Scientist: A glutamate on a helix stands out at this site, an acidic side chain beside hydrophobic residues and a short loop. The target is the archaeal UPF0235 protein HA254_00105, possibly just one domain of it: MVIDSQNAELDLEIIANSREFGIAGFNPWTNALRVKVKAKPLKGEANREILNGLAEIFGRKTEIIRGEKNRKKRILVKGISWPELKKLIQAIQKT

The starting binder is a nanobody, numbered sequentially along its chain: QVQLVESGGGLVQPGRSLRLSCAASGYDVSYAPMAWYRQAPGKQRELVASIKRDGSTDYADSVKGRFTISRDNGKNTVYLQMNSLKPEDTAVYYCNVRAINYWGQGTQVTVSS

A model of the two together, with the target as the first chain:
Amino acid sequence: MVIDSQNAELDLEIIANSREFGIAGFNPWTNALRVKVKAKPLKGEANREILNGLAEIFGRKTEIIRGEKNRKKRILVKGISWPELKKLIQAIQKT
Amino acid sequence: QVQLVESGGGLVQPGRSLRLSCAASGYDVSYAPMAWYRQAPGKQRELVASIKRDGSTDYADSVKGRFTISRDNGKNTVYLQMNSLKPEDTAVYYCNVRAINYWGQGTQVTVSS
């Protein structure tokens, strides 16, 4: 696998207390990804679910870099450029 | 762009072995559950084997003890070792990234005398 040396930043809007973890939508104008989590908005629990679940979806390490205690967060997605990450998000949503 | 390329299929006699490979690009196979499915003509696609992020595995009853799924993170590749092959194992075998429901194009395995 060829790993891009670039990382991408991605804005998230978190929907807590959902029945299941998943992507709930993507706004291509604001570049914000809506993410459902099962966890209540308690410290740490929702963040772990977000990071693990998005790492599975993107196939790449993720880290919260802003908004750790906020439903609006920014994450770093390692080893992928923004244009490639945007393509990946769009491909996932079309399935 | 995510790509899954299966290889290693072929025509073999009953009782022989094959090793299938699923080479991934654009996705790190260590982060997600990976699976092998198969589909014989006129039948539904069925789960054969899966491997979770933590390395734990699960198998269809029909292949337990004969097939082994494994993952080589350094080569970004998932394998299916198929031993003691039977005619009923004849199918197209597909690699799958379960988290995003993405599929390769498949590799044909034919077991016949």

How do they meet?

Colleague: The binder's CDR1 lies across that glutamate, Glu56, and the target loop from Gly59 to Lys61, while CDR3 reaches the target's Ile57 and Ile92. All structures and outcomes here come from prediction, with nothing measured at the bench. Each variant is compared with the incumbent, the best design so far.

Scientist: What does Y27F+R53K do, in CDR1 and CDR2?

Colleague: It ranks far worse, with no reliable bound arrangement. The binder's Tyr27 hydrogen-bonds to the target's Glu56 backbone and rests against Phe58 and Gly59, whereas Arg53 only grazes the target. Phenylalanine lacks the hydroxyl, a plausible cause, but the two changes aren't separated.

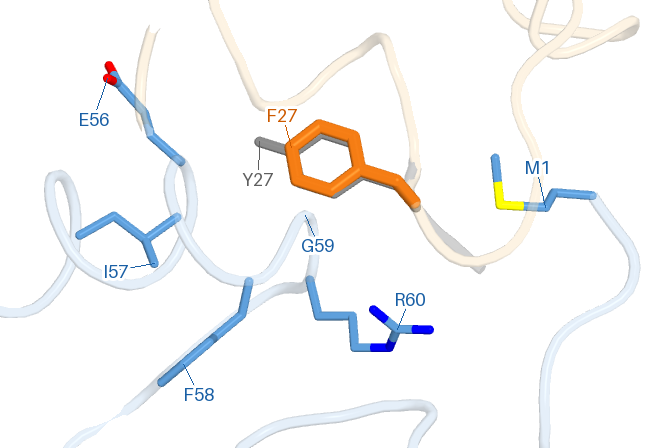
Y27F near target Glu56, Phe58 and Gly59, with the old side chain gray, the new one orange and target residues blue. Only one of the repeated predictions is pictured each time, with dashes for its possible hydrogen bonds; the text follows the consensus of the predictions, so the two can differ.

Scientist: And G26S, in CDR1?

Colleague: The ranking is essentially unchanged, so the starting design stays. Glycine and serine both hydrogen-bond to the target's Arg60 through their backbone, which needs no particular side chain.

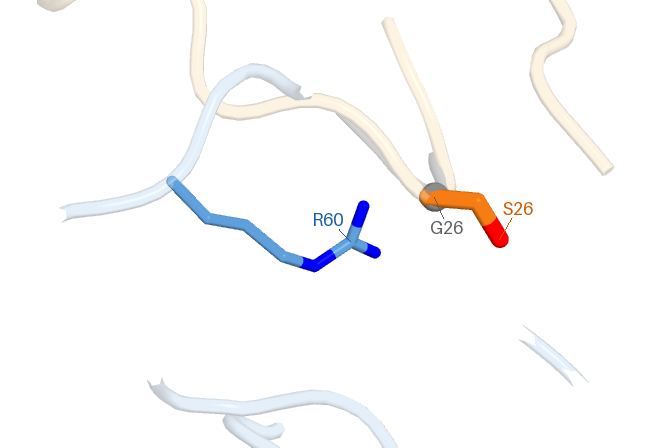
G26S beside target Arg60.

Scientist: What about A32G, further along that loop?

Colleague: It outperforms in silico and becomes the incumbent. The binder's Ala32 sits against the target's Glu56, while glycine hardly reaches it, and the binder's Tyr27 now packs against that glutamate. Removing the methyl group may let the ring settle closer.

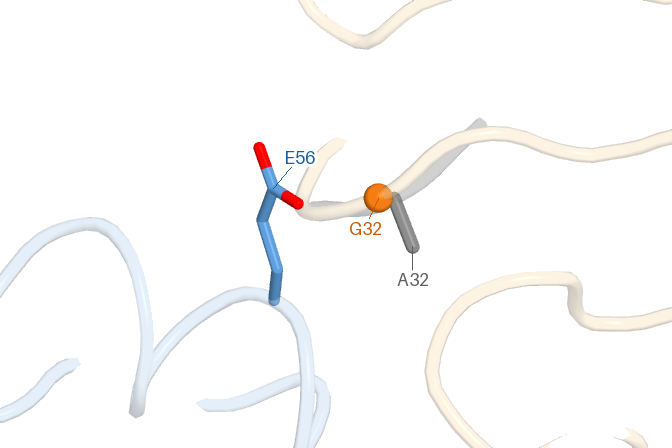
A32G beside target Glu56.

Scientist: How does Y31I+A99N fare, in CDR1 and CDR3?

Colleague: It is predicted to be tolerated, without a gain, and isn't kept. Like Tyr31, isoleucine covers the target's Ala55, Gly59, Arg60 and Lys61, so a ring seems optional. Asn99 gives up alanine's packing against the target's Glu56 and Ile57, while framework Asn76 gains contact with the target's Met1. These effects could offset one another.

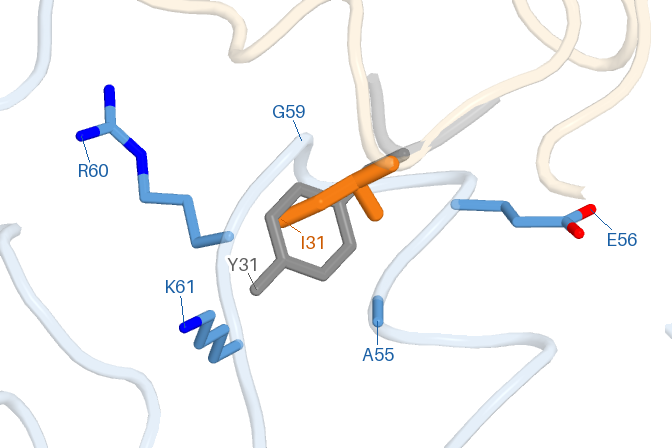
Y31I among target Ala55, Gly59, Arg60 and Lys61.

Scientist: Suppose we take G32Y.

Colleague: That is predicted to be severely damaging, and no convincing complex emerges. Glycine only brushes the target's Glu56, and a tyrosine ring probably cannot fit where even a methyl group is unfavorable.

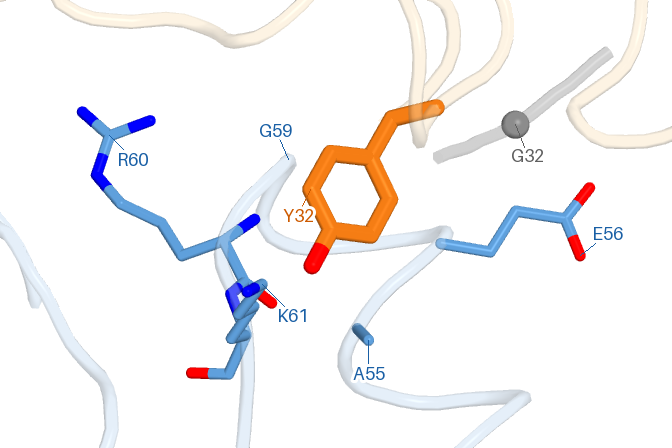
G32Y near target Ala55, Glu56 and Gly59.

Scientist: What happens with G26H+V29I, both in CDR1?

Colleague: The pair comes out ahead in the prediction, and both are carried forward. His26 keeps the backbone bond to the target's Arg60 and adds packing against Val2, while the binder's Asn76 picks up Met1. Neither valine nor isoleucine at 29 steadily touches the target. Histidine offers the visible explanation, but Ile29 could help by shaping the loop.

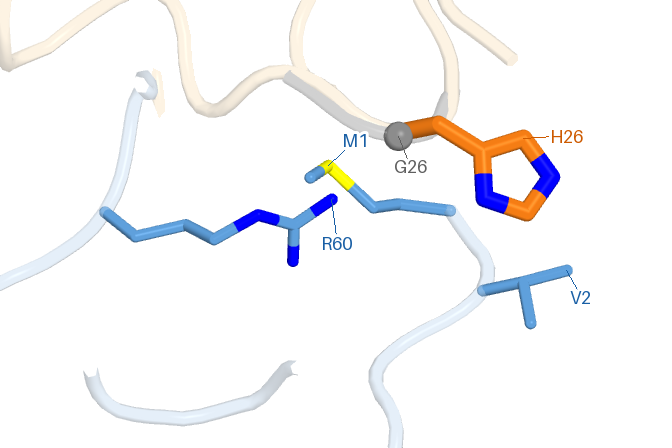
G26H with target Met1, Val2 and Arg60.

Scientist: And D28L, between those two?

Colleague: It is predicted to weaken binding. Aspartate and leucine make the same backbone-to-backbone hydrogen bond with the target's Gly59, so the contacts don't explain the drop. Perhaps a negative charge suits the neighborhood of the target's Arg60 and Lys61.

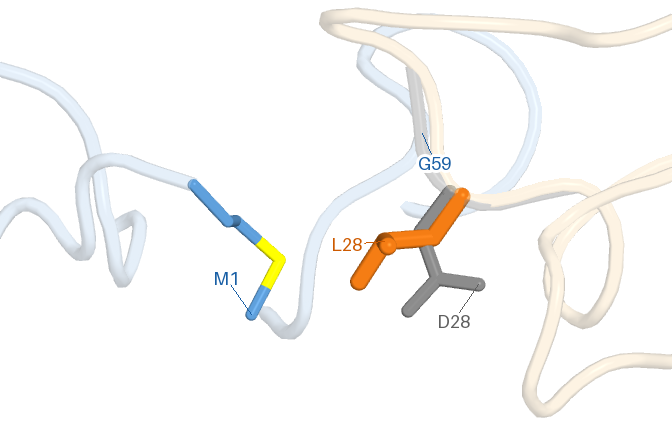
D28L near target Met1 and Gly59.

Scientist: What if it comes with a CDR3 change, as D28L+I100L?

Colleague: That also ranks worse than the incumbent. The bond to the target's Gly59 persists, and Leu100 lies against the target's Ile57 and Ile92 just as isoleucine does. Since D28L is unfavorable alone, this says little against leucine at 100.

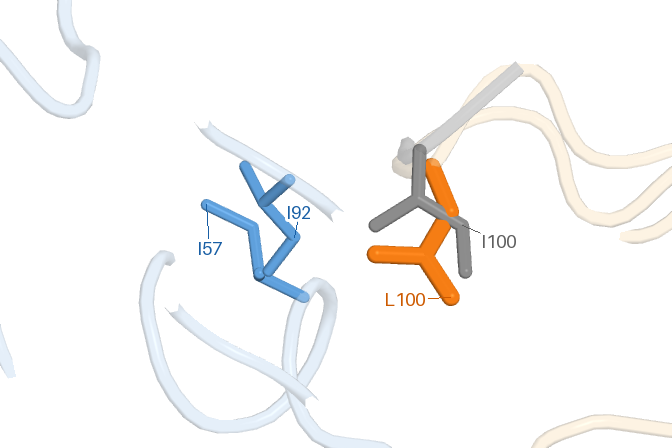
I100L beside target Ile57 and Ile92.

Scientist: How about P33T+Y102H, in CDR1 and CDR3?

Colleague: This variant is predicted to strengthen binding and takes over as incumbent. The binder's Pro33 presses on the target's Glu56, whereas threonine scarcely meets it. Position 102 has no lasting target contact either way. Less crowding of the glutamate or a freer backbone might help, but no new contact accounts for the gain, and neither change can be credited alone.

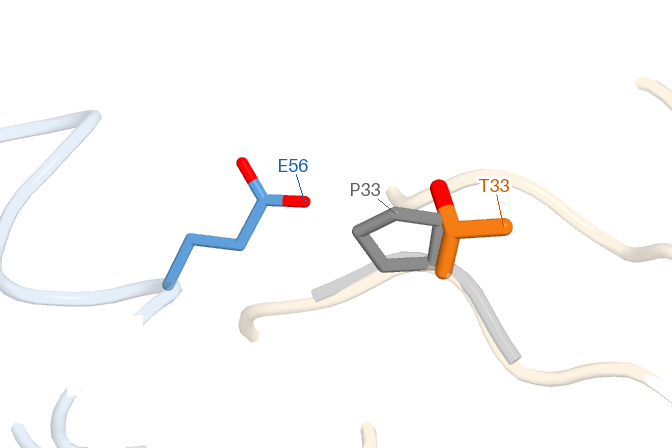
P33T beside target Glu56.

Scientist: What does the prediction make of Y31K+I100P?

Colleague: It falls far behind, with no trustworthy docking. Lysine replaces the ring covering the target's Ala55 to Lys61 stretch, bringing positive charge toward Arg60 and Lys61. Proline replaces the side chain meeting the target's Ile57 and Ile92, and constrains CDR3. Either could be responsible.

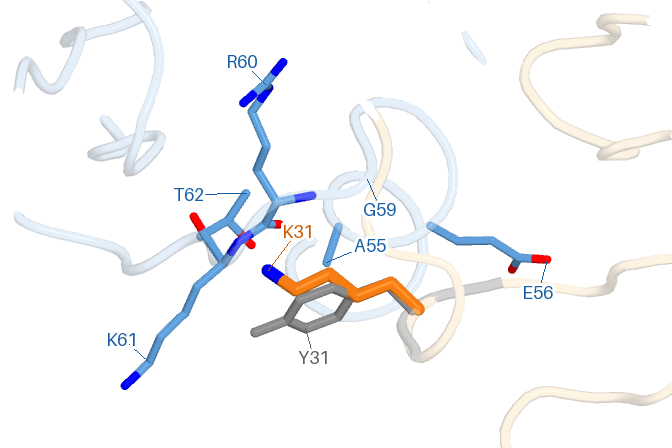
Y31K, laid onto the earlier design's pose, near target Ala55, Arg60 and Lys61.

Scientist: And the neighboring pair Y27H+D28Q?

Colleague: It underperforms in silico. His27 retains only the contact with the target's Gly59, losing tyrosine's hydrogen bond and its packing against Glu56 and Phe58. Gln28 preserves aspartate's contacts with the target's Met1 and Gly59. The shorter ring at 27 is the likelier cause, though the lost charge at 28 may contribute.

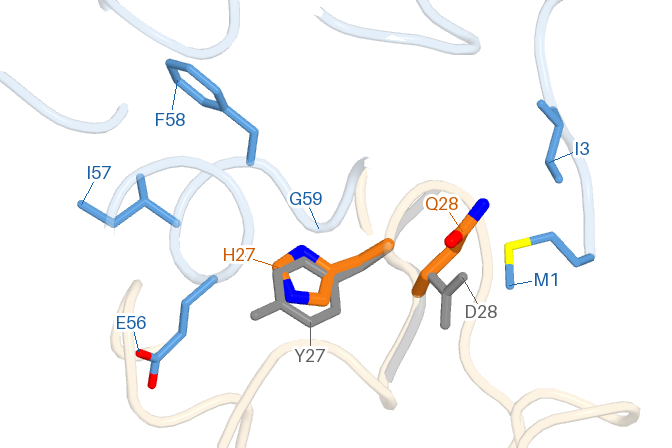
Y27H+D28Q near target Met1, Glu56, Phe58 and Gly59.

Scientist: Where does A99T land?

Colleague: Behind the incumbent in the prediction. Threonine keeps alanine's contacts with the target's Glu56 and Ile57 and even adds a hydrogen bond to the glutamate, but the binder's Tyr27 stops packing against Glu56. The new bond may draw the glutamate away from the ring, so an extra hydrogen bond need not be a net gain.

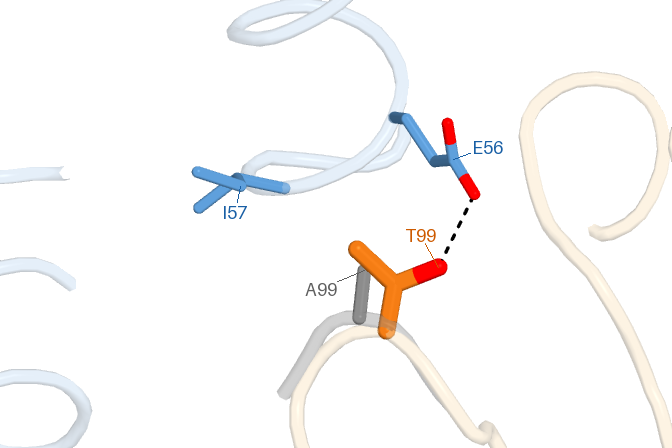
A99T with target Glu56 and Ile57.

Scientist: What about Y31N?

Colleague: It is predicted to weaken binding sharply. Asparagine still meets the target's Gly59 and Arg60 but loses Ala55 and Lys61, and a new hydrogen bond from the binder's Arg53 to the target's Asn52 doesn't compensate. Given that the isoleucine variant holds up, this patch seems to need nonpolar surface that a small amide can't supply.

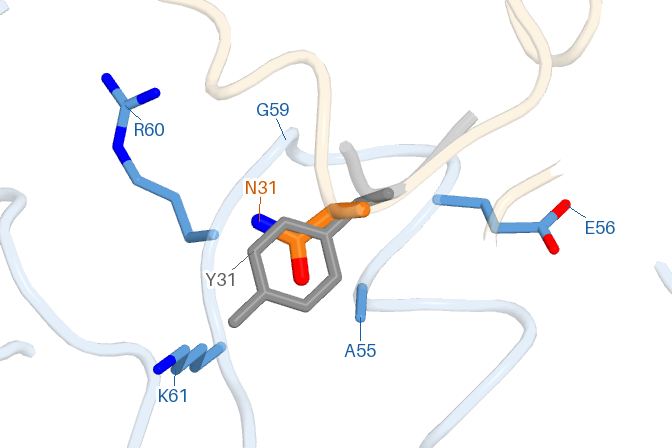
Y31N among target Ala55, Gly59, Arg60 and Lys61.

Scientist: And G32A, restoring the original residue?

Colleague: It ranks worse, so glycine stays. Alanine makes only marginal contact with the target's Glu56 here, yet the binder's Tyr27 loses its packing against that residue. This mirrors A32G and supports the idea that an empty space at 32 helps the ring reach the glutamate.

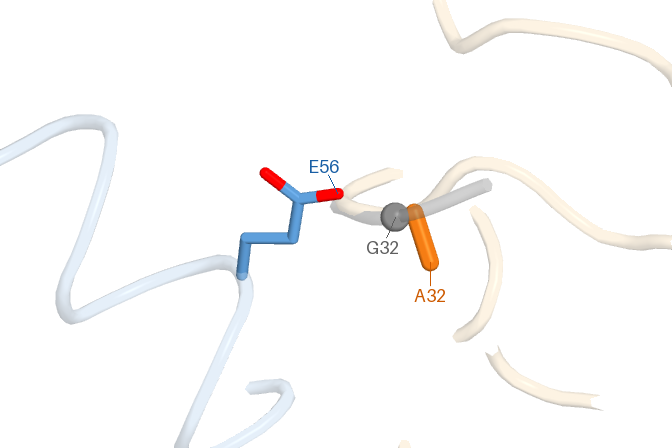
G32A beside target Glu56.

Scientist: How does H26E+Y27L turn out?

Colleague: It underperforms heavily in silico, and the model can't place the binder with confidence. Glutamate replaces the ring lying against the target's Val2, and leucine can't reproduce tyrosine's hydrogen bond to the Glu56 backbone. Every variant lacking Tyr27 has fallen behind, though each carries a second change.

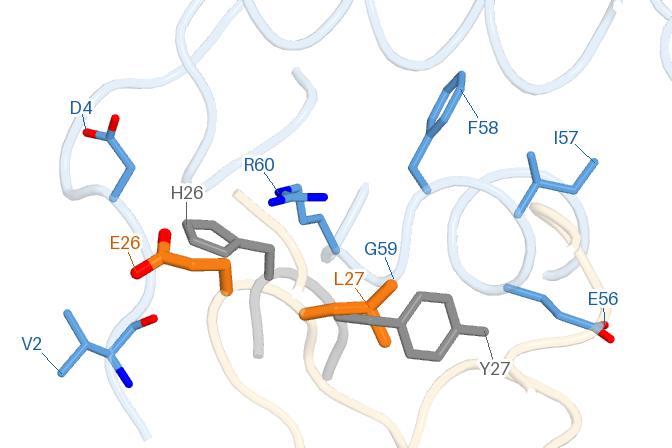
H26E+Y27L near target Val2, Glu56, Phe58 and Arg60.

Scientist: What about H26F+I100M?

Colleague: It comes out behind in the prediction. Phe26 keeps histidine's contacts with the target's Val2 and Arg60, but Met100 leaves the target's Ile57 and Ile92 for Leu88. The flexible methionine may fit that hydrophobic patch less well, although phenylalanine could share the blame.

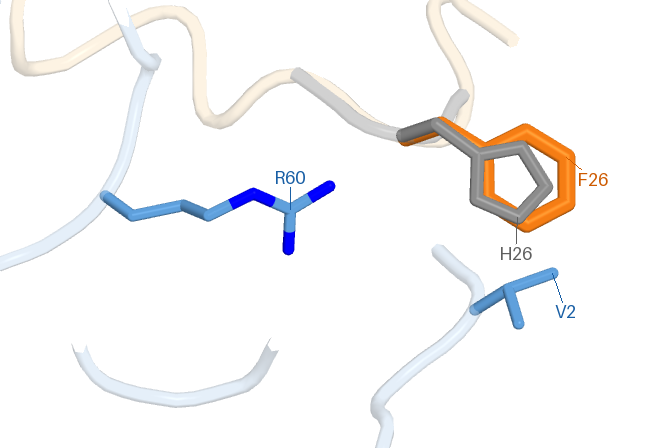
H26F with target Val2 and Arg60.

Scientist: And Y31V+R53G?

Colleague: It ranks about level, and the incumbent stays. Val31 holds the target's Ala55, Gly59 and Lys61 but not Arg60, and Gly53 gives up arginine's hydrogen bond to the target's Asn52 backbone. The binder shifts, and its Asp28 forms a salt bridge with Lys61. That may offset three lost contacts: binder Tyr27 with target Phe58, Asp28 with Met1, and Ala99 with Ile57.

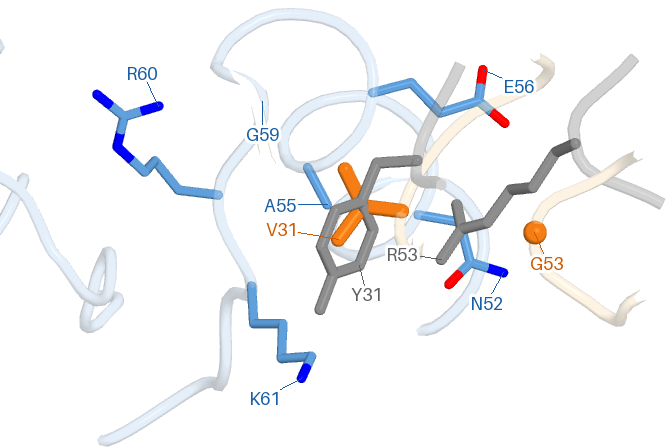
Y31V+R53G near target Asn52, Ala55, Gly59 and Lys61.

Scientist: Which design is best overall?

Colleague: The one carrying G26H+V29I+A32G+P33T+Y102H. It ranks far better than the start and has a confidently predicted interface, though whether it really binds is unknown. Its sequence is: QVQLVESGGGLVQPGRSLRLSCAASHYDISYGTMAWYRQAPGKQRELVASIKRDGSTDYADSVKGRFTISRDNGKNTVYLQMNSLKPEDTAVYYCNVRAINHWGQGTQVTVSS

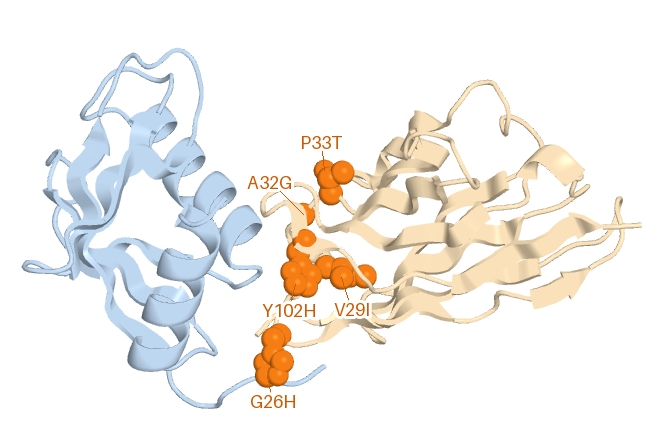
The final complex, with the target pale blue, the binder pale orange and side chains that differ from the start as orange spheres.

Scientist: So what does this target want from a binder?

Colleague: The predictions favor a CDR1 fitted closely around the target's Glu56 and the loop after it. The binder's Tyr27 appears central, bonding to the Glu56 backbone and packing against Glu56, Phe58 and Gly59, with glycine at 32 apparently giving it room. Position 31 favors nonpolar bulk over the target's Ala55 and Gly59 to Lys61: tyrosine, or isoleucine or valine in the combinations seen. The binder's backbone at 26 and 28 bonds to the target's Arg60 and Gly59, with histidine at 26 reaching Val2 and aspartate preferred at 28. In CDR3, the predictions favor alanine at 99 and a branched hydrophobic residue at 100, against the target's Ile57 and Ile92. Ile29, Thr33 and His102 belong to favorable pairs, but their own contributions are unresolved.

The predictions argue against side chains at 32, asparagine at 31, leucine at 28 and threonine at 99. On evidence from paired changes only, they also discourage replacing Tyr27, or placing lysine at 31 or proline or methionine at 100.